Reading a minibinder's interface with a YceI-like protein

A helical tyrosine stands out on the target, the lipid/polyisoprenoid-binding YceI-like domain-containing protein from Oceanimonas, because both the second and third helices of a 63-residue minibinder gather around it.

Target sequence: MKLKSLLLASACLTSTSALADWQLNNELSRVSFVTVKKESVGEPNHFERVSGTLSDAGRFELTIDLASVESGIPIRNERLEEYLFETGRFPKLTLSADLSGQLEALTQGEDRVIETDATLNLHGTEKTLPIAVLVSHKGNGDLVVSSWKPVIVQQDDFGFTAGIDKLQELAGLPSITRTVPVNFVLSLEKQ

Starting binder: GDEDVEEYFDDLEELREFLRGAMFALYFLEFESDEDEDRAEETFEYFSEAYRRLAAEEAAAAQ

A model of the two together, with the target as the first chain:
């Protein structure tokens, strides 16, 4: 009497994700912005946990863990997380761009300014906005991507207008103007 | 207090949407004066404290 061969269909779900051709080095990357005065501290605001990938096909993705926001003021960090970002519902900011045509001609040791559209996803809302970056192709294959022009987020882009109008009403304010620019330096390590 | 919340907001979700826009203003927008910024921050603090208390009461009542 032969034992039934239980074919262990080894359901090795080997989810083999292809590794990205470049991965962001968080330690050498910074996304920052300067708030307007009052209660400013000596350091610009930034996010401590950022990640990103770039493929040979030129698909770029940046991810920011919004709970990593650092303003230098602990209670302000808490308020940004709870009320502005709502990190319990929307933990991530993503920015993506297709750089396929612009990366192909870039050789090691070259620097190039690239202007393209990027797709920003924040608080469940997606917006396309122009970006301009300096891409430096290092001799070892690594890339550094720096903002050539600051990124400007308009107050109407992500549904802030109603709350701003209410604040002006409740606090008796005449007007509020100017959006803070966002800058970055992104270190991308060749894999 | 709670009476001001009821005067200006229909529910906690509307109050939360206000707090979100107010944080954007306090962090990303420039006020015409330090006094204006002070009033905006005081207004935010007032309603954020009320929100925390009311939300905690609602969560406790759901137990």
């Amino acid at each position: 009497m032969k034992l039934k061969s239980l074919l262990l269909a080894s359901a090795c779900l080997t989810s083999t994700s292809a590794l990205a051709d470049w991965q962001l080095n968080n330690e050498l990357s910074r996304v920052s912005f300067v708030t307007v005065k009052k209660e400013s501290v000596g350091e610009p605001n930034h996010f401590e946990r950022v990640s990103g990938t770039l493929s040979d096909a030129g698909r770029f993705e940046l991810t920011i863990d919004l709970a990593s926001v650092e303003s230098g003021i602990p209670i302000r960090n808490e308020r940004l997380e709870e009320y502005l970002f709502e990190t319990g519902r929307f933990p991530k900011l993503t920015l993506s761009a297709d750089l396929s045509g612009q990366l192909e001609a870039l050789t090691q040791g070259e620097d190039r300014v690239i202007e393209t559209d990027a797709t920003l996803n924040l608080h469940g809302t997606e917006k396309t906005l122009p970006i301009a970056v300096l891409v430096s192709h290092k001799g070892n294959g690594d890339l550094v991507v720096s903002s050539w022009k600051p990124v400007i987020v308009q107050q109407d882009d992500f549904g802030f207008t109603a709350g701003i109008d209410k604040l002006q009403e409740l606090a008796g304010l005449p007007s509020i103007t100017r959006t803070v620019p966002v800058n970055f330096v992104l270190s991308l390590e060749k894999q | 207090g709670d009476e001001d919340v009821e005067e200006y907001f229909d529910d906690l979700e509307e109050l939360r949407e206000f707090l979100r826009g107010a944080m954007f203003a306090l962090y990303f927008l420039e006020f015409e004066s330090d006094e204006d910024e002070d009033r905006a921050e005081e207004t935010f603090e007032y309603f954020s404290e009320a929100y925390r208390r009311l939300a905690a009461e609602e969560a406790a009542a759901a137990q």

That tyrosine is the target's Y83. The site also offers hydrophobic side chains, including L84, F160, L167 and L170, and basic ones, including K37, R79, K166 and R178. All structures and outcomes here come from computation rather than experiment. Substitutions are always in the binder, and each variant is built from, and compared with, the best design so far.

The first variant, Y46K, is predicted to bind better and is carried forward. Neither tyrosine nor lysine at this third-helix position touches the target steadily, and binder R16 loses a hydrogen bond to the backbone of target E82. The contacts do not explain the gain.

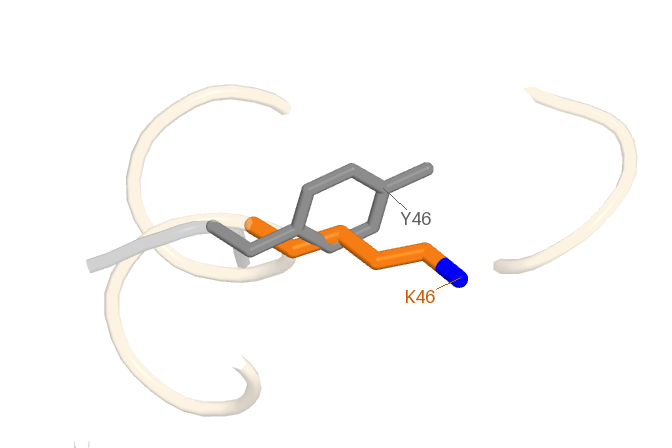
Y46K is shown with the old side chain in gray and the new in orange, with no target residue (otherwise blue) close enough to draw. Here and below, any dashes link polar atoms that lie close in one sampled model; a bond that most other predictions lack is treated as absent in the text.

With F18V, predicted affinity decreases. The phenylalanine reaches from the second helix to target K166, L167 and L170, whereas valine reaches only K166. Binder T43 also loses touch with target L170. Valine is probably too short to cover these leucines, so phenylalanine stays.

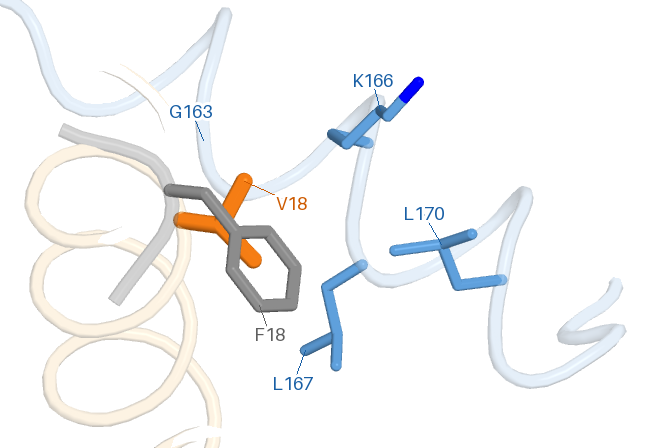
F18V is shown beside target G163, K166, L167 and L170.

Y8H leaves predicted binding about the same and is not kept. Either ring at this first-helix position rests against target L170. The hydrogen bond to target K166 comes from the binder's backbone, which may be why the side chain can change at little cost.

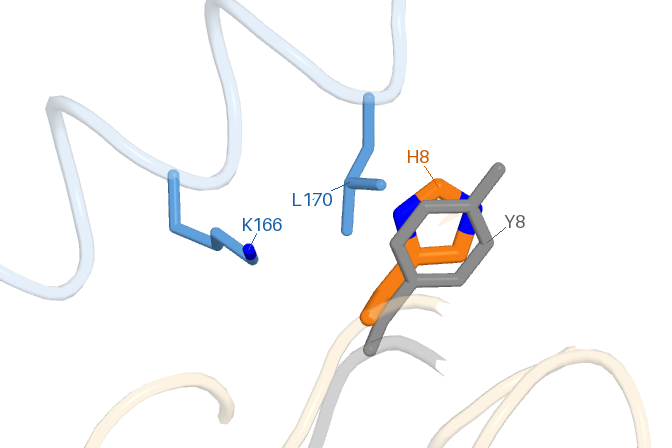
Y8H is shown with target K166 and L170.

Y27D and E41D together underperform in silico and are dropped. In the second helix, tyrosine 27 lies against target T35 and R76. Aspartate gives up T35, touches target L80 and forms a salt bridge with R76, while the third helix's new D41 pairs with target R79. The new charge pairs may not repay the loss of a broad aromatic surface, though the two substitutions cannot be judged separately.

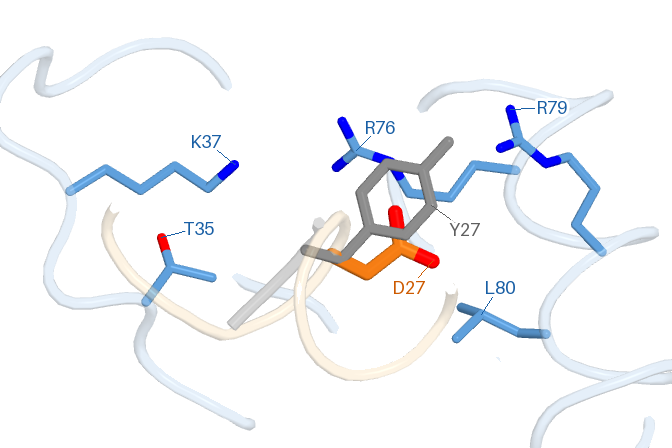
Y27D is shown among target T35, K37, R76, R79 and L80.

F9L is predicted to bind far worse. The phenylalanine, in the loop after the first helix, leans on target K166 and L170, but the leucine variant cannot be placed reliably on the target. There are thus no new contacts to read, although the result suggests that hydrophobicity alone is insufficient here. Phenylalanine is retained.

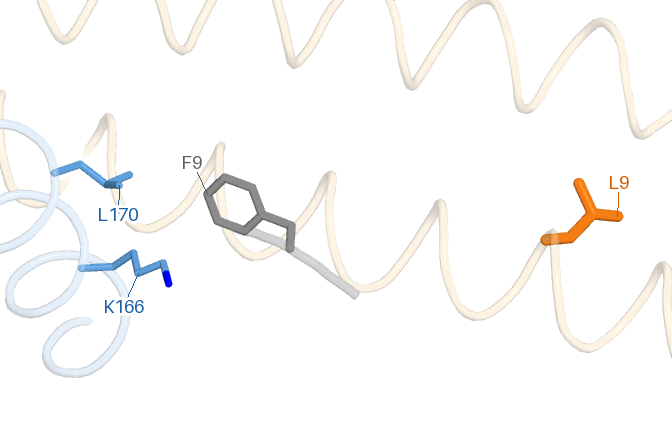
F9L is laid onto the earlier design's pose, beside target K166 and L170.

Predicted affinity hardly moves with R52K, so arginine remains. From the third helix, it makes a salt bridge to target E82 and a hydrogen bond to target Y83, while lysine only grazes Y83. These polar links seem to add little, perhaps because water competes for the same groups.

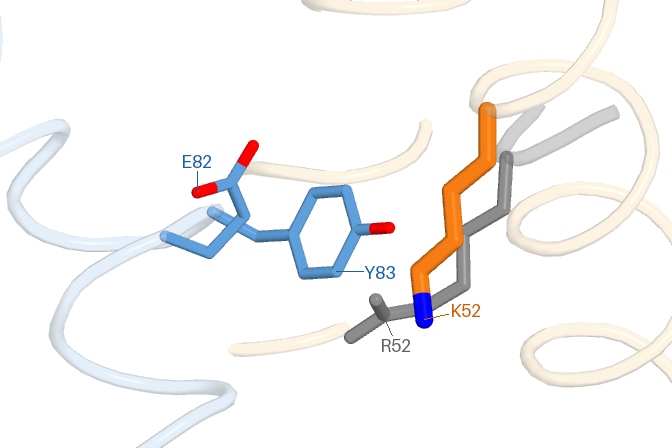
R52K is shown with target E82 and Y83.

L29G is predicted to boost binding and joins the best design so far. Leucine, in the loop between the second and third helices, sits against target I176 and R178. Glycine only brushes these and target V36, while binder A25 gains contact with target I164. Glycine allows backbone angles that other residues disfavor, so it may let the loop settle more comfortably.

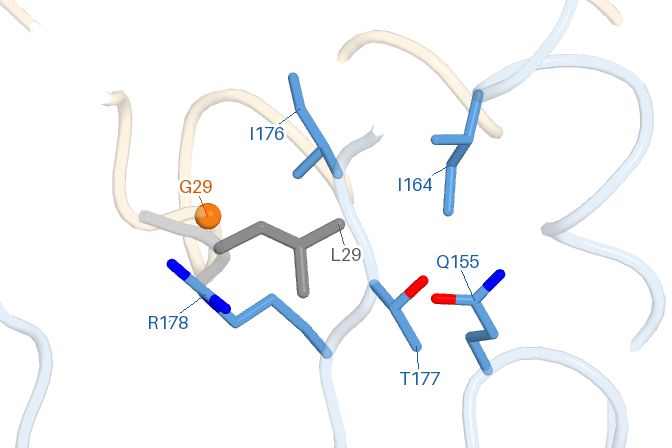
L29G is shown near target Q155, I164, I176, T177 and R178.

When L19H and E45L arrive together, the modelled interaction gets stronger, and both are kept. Histidine in the second helix preserves leucine's contact with target Y83. In the third helix, leucine 45 gives up glutamate's salt bridge with target R79 and scarcely reaches that residue. Elsewhere, binder E14 gains a salt bridge with target K166, and binder R52 settles against target E82. The benefit may be indirect, and neither substitution can claim it alone.

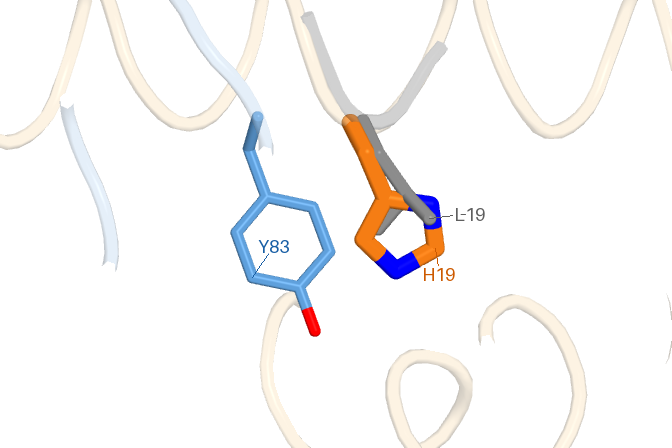
L19H is shown beside target Y83.

Y27W performs about equally in silico and is not adopted. By now the binder's tyrosine contacts target F33, T35, S71, R76 and L80 and hydrogen-bonds to target N45. Tryptophan keeps that bond and much of the packing, trading S71 and R76 for target V69, L84 and F85. The site appears to accept either large aromatic with a hydrogen-bonding group.

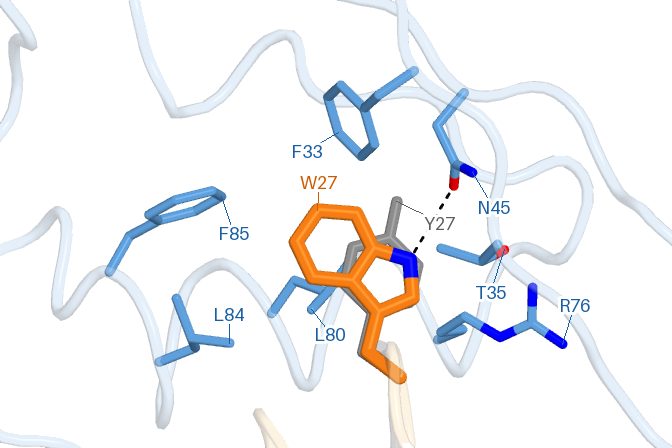
Y27W is shown among target F33, T35, N45, R76, L80, L84 and F85.

The pair F28N and F31I is predicted to diminish binding and is discarded. Both lie in the loop after the second helix. Phenylalanine 28 covers target F33, T35 and V180, of which asparagine keeps only V180. Isoleucine 31 loses its predecessor's contact with target I176 and just skims target R178. Binder Y27 also shifts away from target F33, T35 and N45. Lost hydrophobic packing is a plausible cause, with each substitution's share unknown.

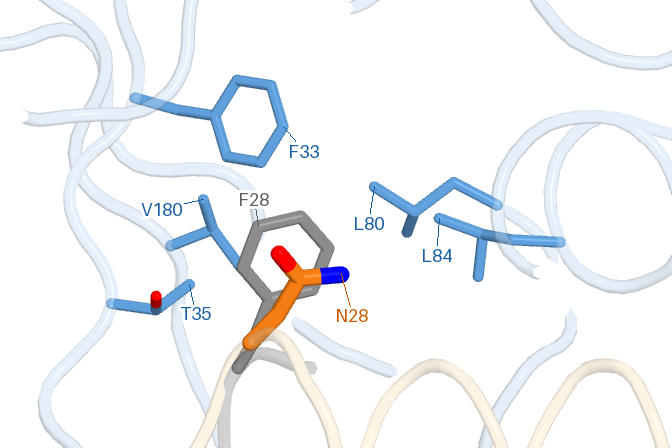
F28N is shown with target F33, T35, L80, L84 and V180.

With A40K and S48Y, predicted affinity decreases sharply, and neither is kept. The original small side chains on the third helix fit against target L167 and Y83, respectively. The variant has no dependable modelled placement. Either larger residue could crowd a close-fitting surface, and lysine would also bring a charge to a hydrophobic patch.

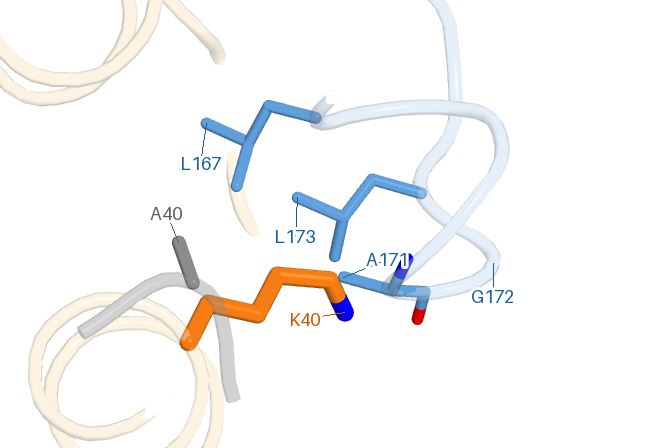
A40K is laid onto the earlier design's pose, near target L167, A171, G172 and L173.

G21S makes the modelled interaction weaker, so glycine stays. This second-helix glycine lightly touches target F160, G163 and I164. Serine presses against F160 and G163 and hydrogen-bonds to the F160 backbone, but binder R20 rearranges and loses its hydrogen bond to target H123. Even a small addition may disturb its neighbors where the chains approach closely.

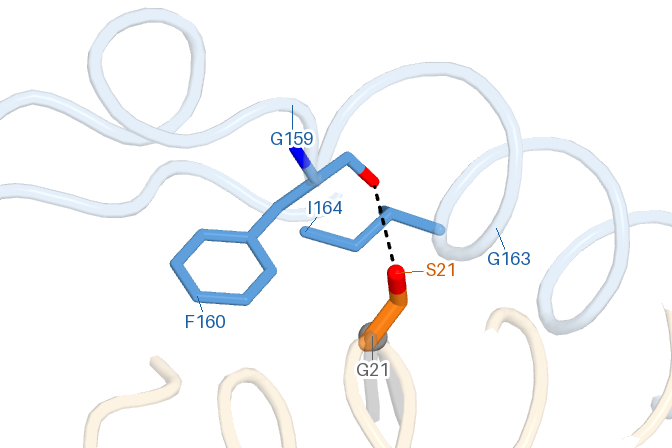
G21S is shown against target G159, F160, G163 and I164.

A25P underperforms by a wide margin in silico and is set aside. Alanine makes only glancing contact with target I164 and L167, and no trustworthy bound arrangement emerges for the variant. Proline lacks the backbone hydrogen needed for helical hydrogen bonding, so it probably distorts the second helix.

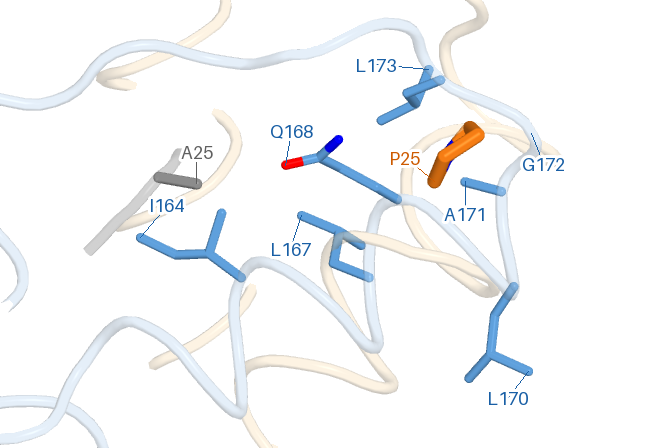
A25P is laid onto the earlier design's pose, near target residues including I164, L167, L170 and L173.

The variant combining F9Y and L45I is predicted to bind far worse and is dropped. Tyrosine loses phenylalanine's contacts with target K166 and L170, and binder Y8 and E14 lose their polar links to K166. Isoleucine 45, like leucine, hardly meets target R79. These changes and the earlier F9L result point toward position 9, although this pair does not isolate it.

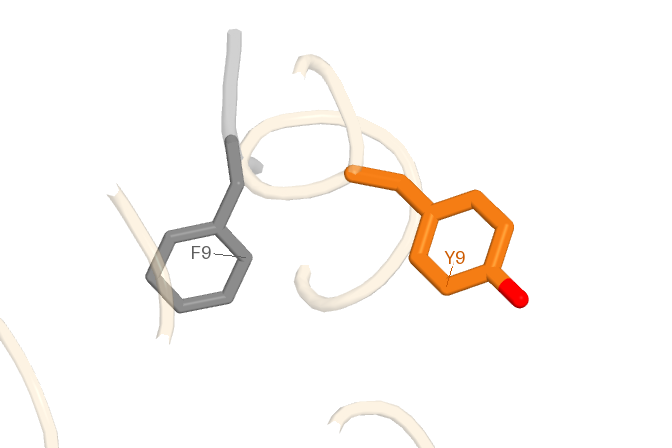
F9Y is shown with the old binder laid onto the new pose and no target residue close enough to draw.

R52K, tried on the updated design, again leaves predicted binding essentially unchanged. Lysine lies against target E82 and Y83 as arginine does, but lacks the salt bridge to E82. Arginine stays, although its bridge again looks dispensable.

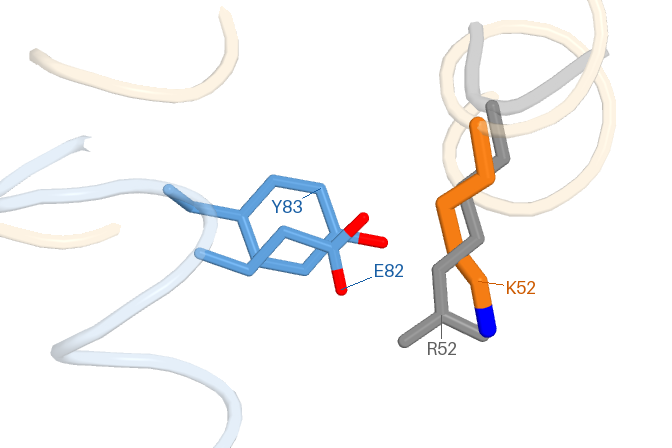
R52K is shown next to target E82 and Y83.

E37F has little effect on predicted affinity and is not kept. Glutamate and phenylalanine at this third-helix position both rest on target K38. The glutamate makes no salt bridge in this design, which may be why its charge is not missed.

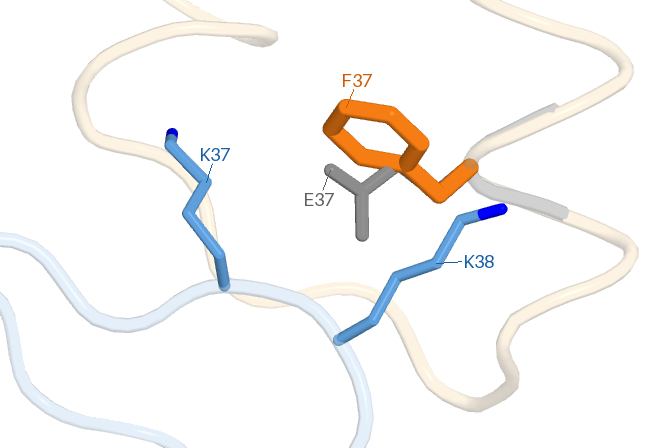
E37F is shown with target K37 and K38.

With E37D, predicted affinity increases, and the substitution is kept. Aspartate retains the contact with target K38, hydrogen-bonds to its backbone and forms a salt bridge with target K37. The charge is unchanged, so the shorter side chain probably positions it better. Other shifts may contribute: the backbone of binder A25 bonds to target R178, and binder Y27 leaves target F33 and N45 while gaining a backbone-to-backbone hydrogen bond with target V36.

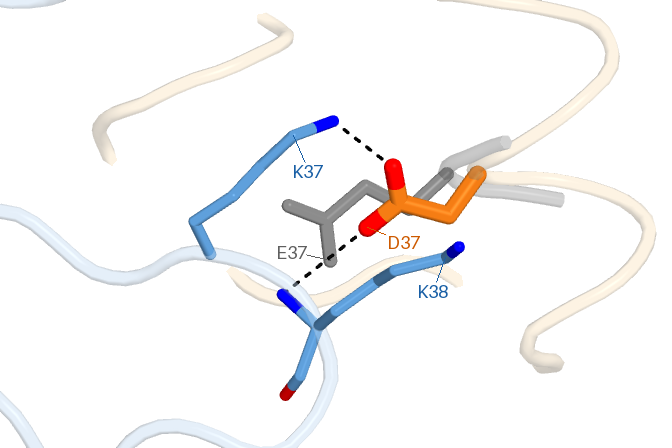
E37D is shown with target K37 and K38.

E13Y and E32I together are predicted to bind worse, so both glutamates stay. In the second helix, glutamate 13 only grazes target R89, and tyrosine finds no steady partner. In the loop after that helix, glutamate 32 rests against target P174, whereas isoleucine leaves it and just brushes target R178. Binder Y27 also loses its contacts with target T35 and K37 and its backbone hydrogen bond to target V36. The more hydrophobic side chains seem to gain no packing that would offset these losses, though the effect cannot be assigned to either one.

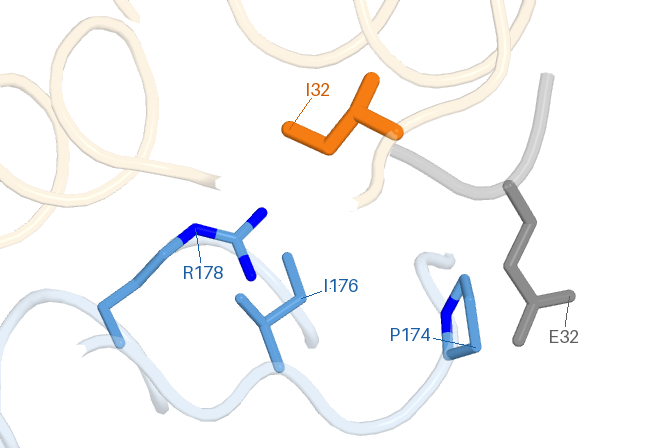
E32I is shown near target P174, I176 and R178.

The best design overall carries L19H, L29G, E37D, E45L and Y46K, and is predicted to bind far better than the start, with a confidently modelled interface.

Final binder: GDEDVEEYFDDLEELREFHRGAMFALYFGEFESDEDDDRAEETFLKFSEAYRRLAAEEAAAAQ

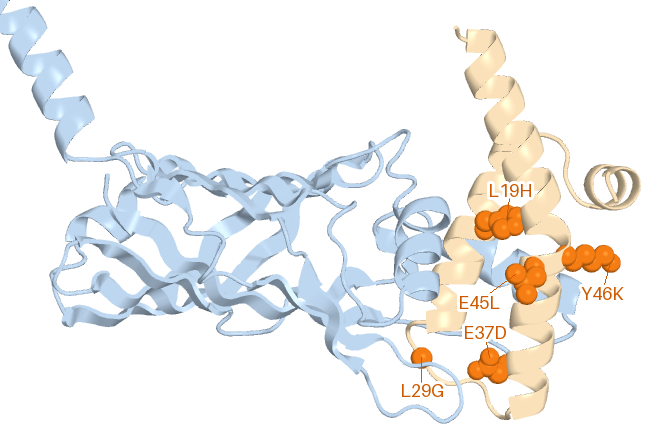
The whole final complex is shown with the target in pale blue, the binder in pale orange and the side chains that differ from the start as orange spheres.

Against this target, the predictions favor an aromatic, hydrophobic face with well-placed acids around it. They favor phenylalanine at binder positions 9 and 18, facing the target helix that bears K166, L167 and L170. Binder position 27 accepts tyrosine or tryptophan, and the phenylalanines at 28 and 31 appear worth keeping, though they were changed only together. Binder M23 and F24 cover the region around target L84, and binder H19, F44 and Y51 surround target Y83, but no variant isolates their roles.

Among the binder's acids, the predictions favor aspartate at 37, facing the target's K37 and K38 loop, while the salt bridge from binder R52 seems optional. They also favor small residues where the binder appears to need room or flexibility: glycine at 21 and 29, and probably alanine at 40 and serine at 48. They argue against proline at binder position 25, enlarging 40 and 48 together, and trading interface rings for smaller, nonaromatic side chains, even when new salt bridges form.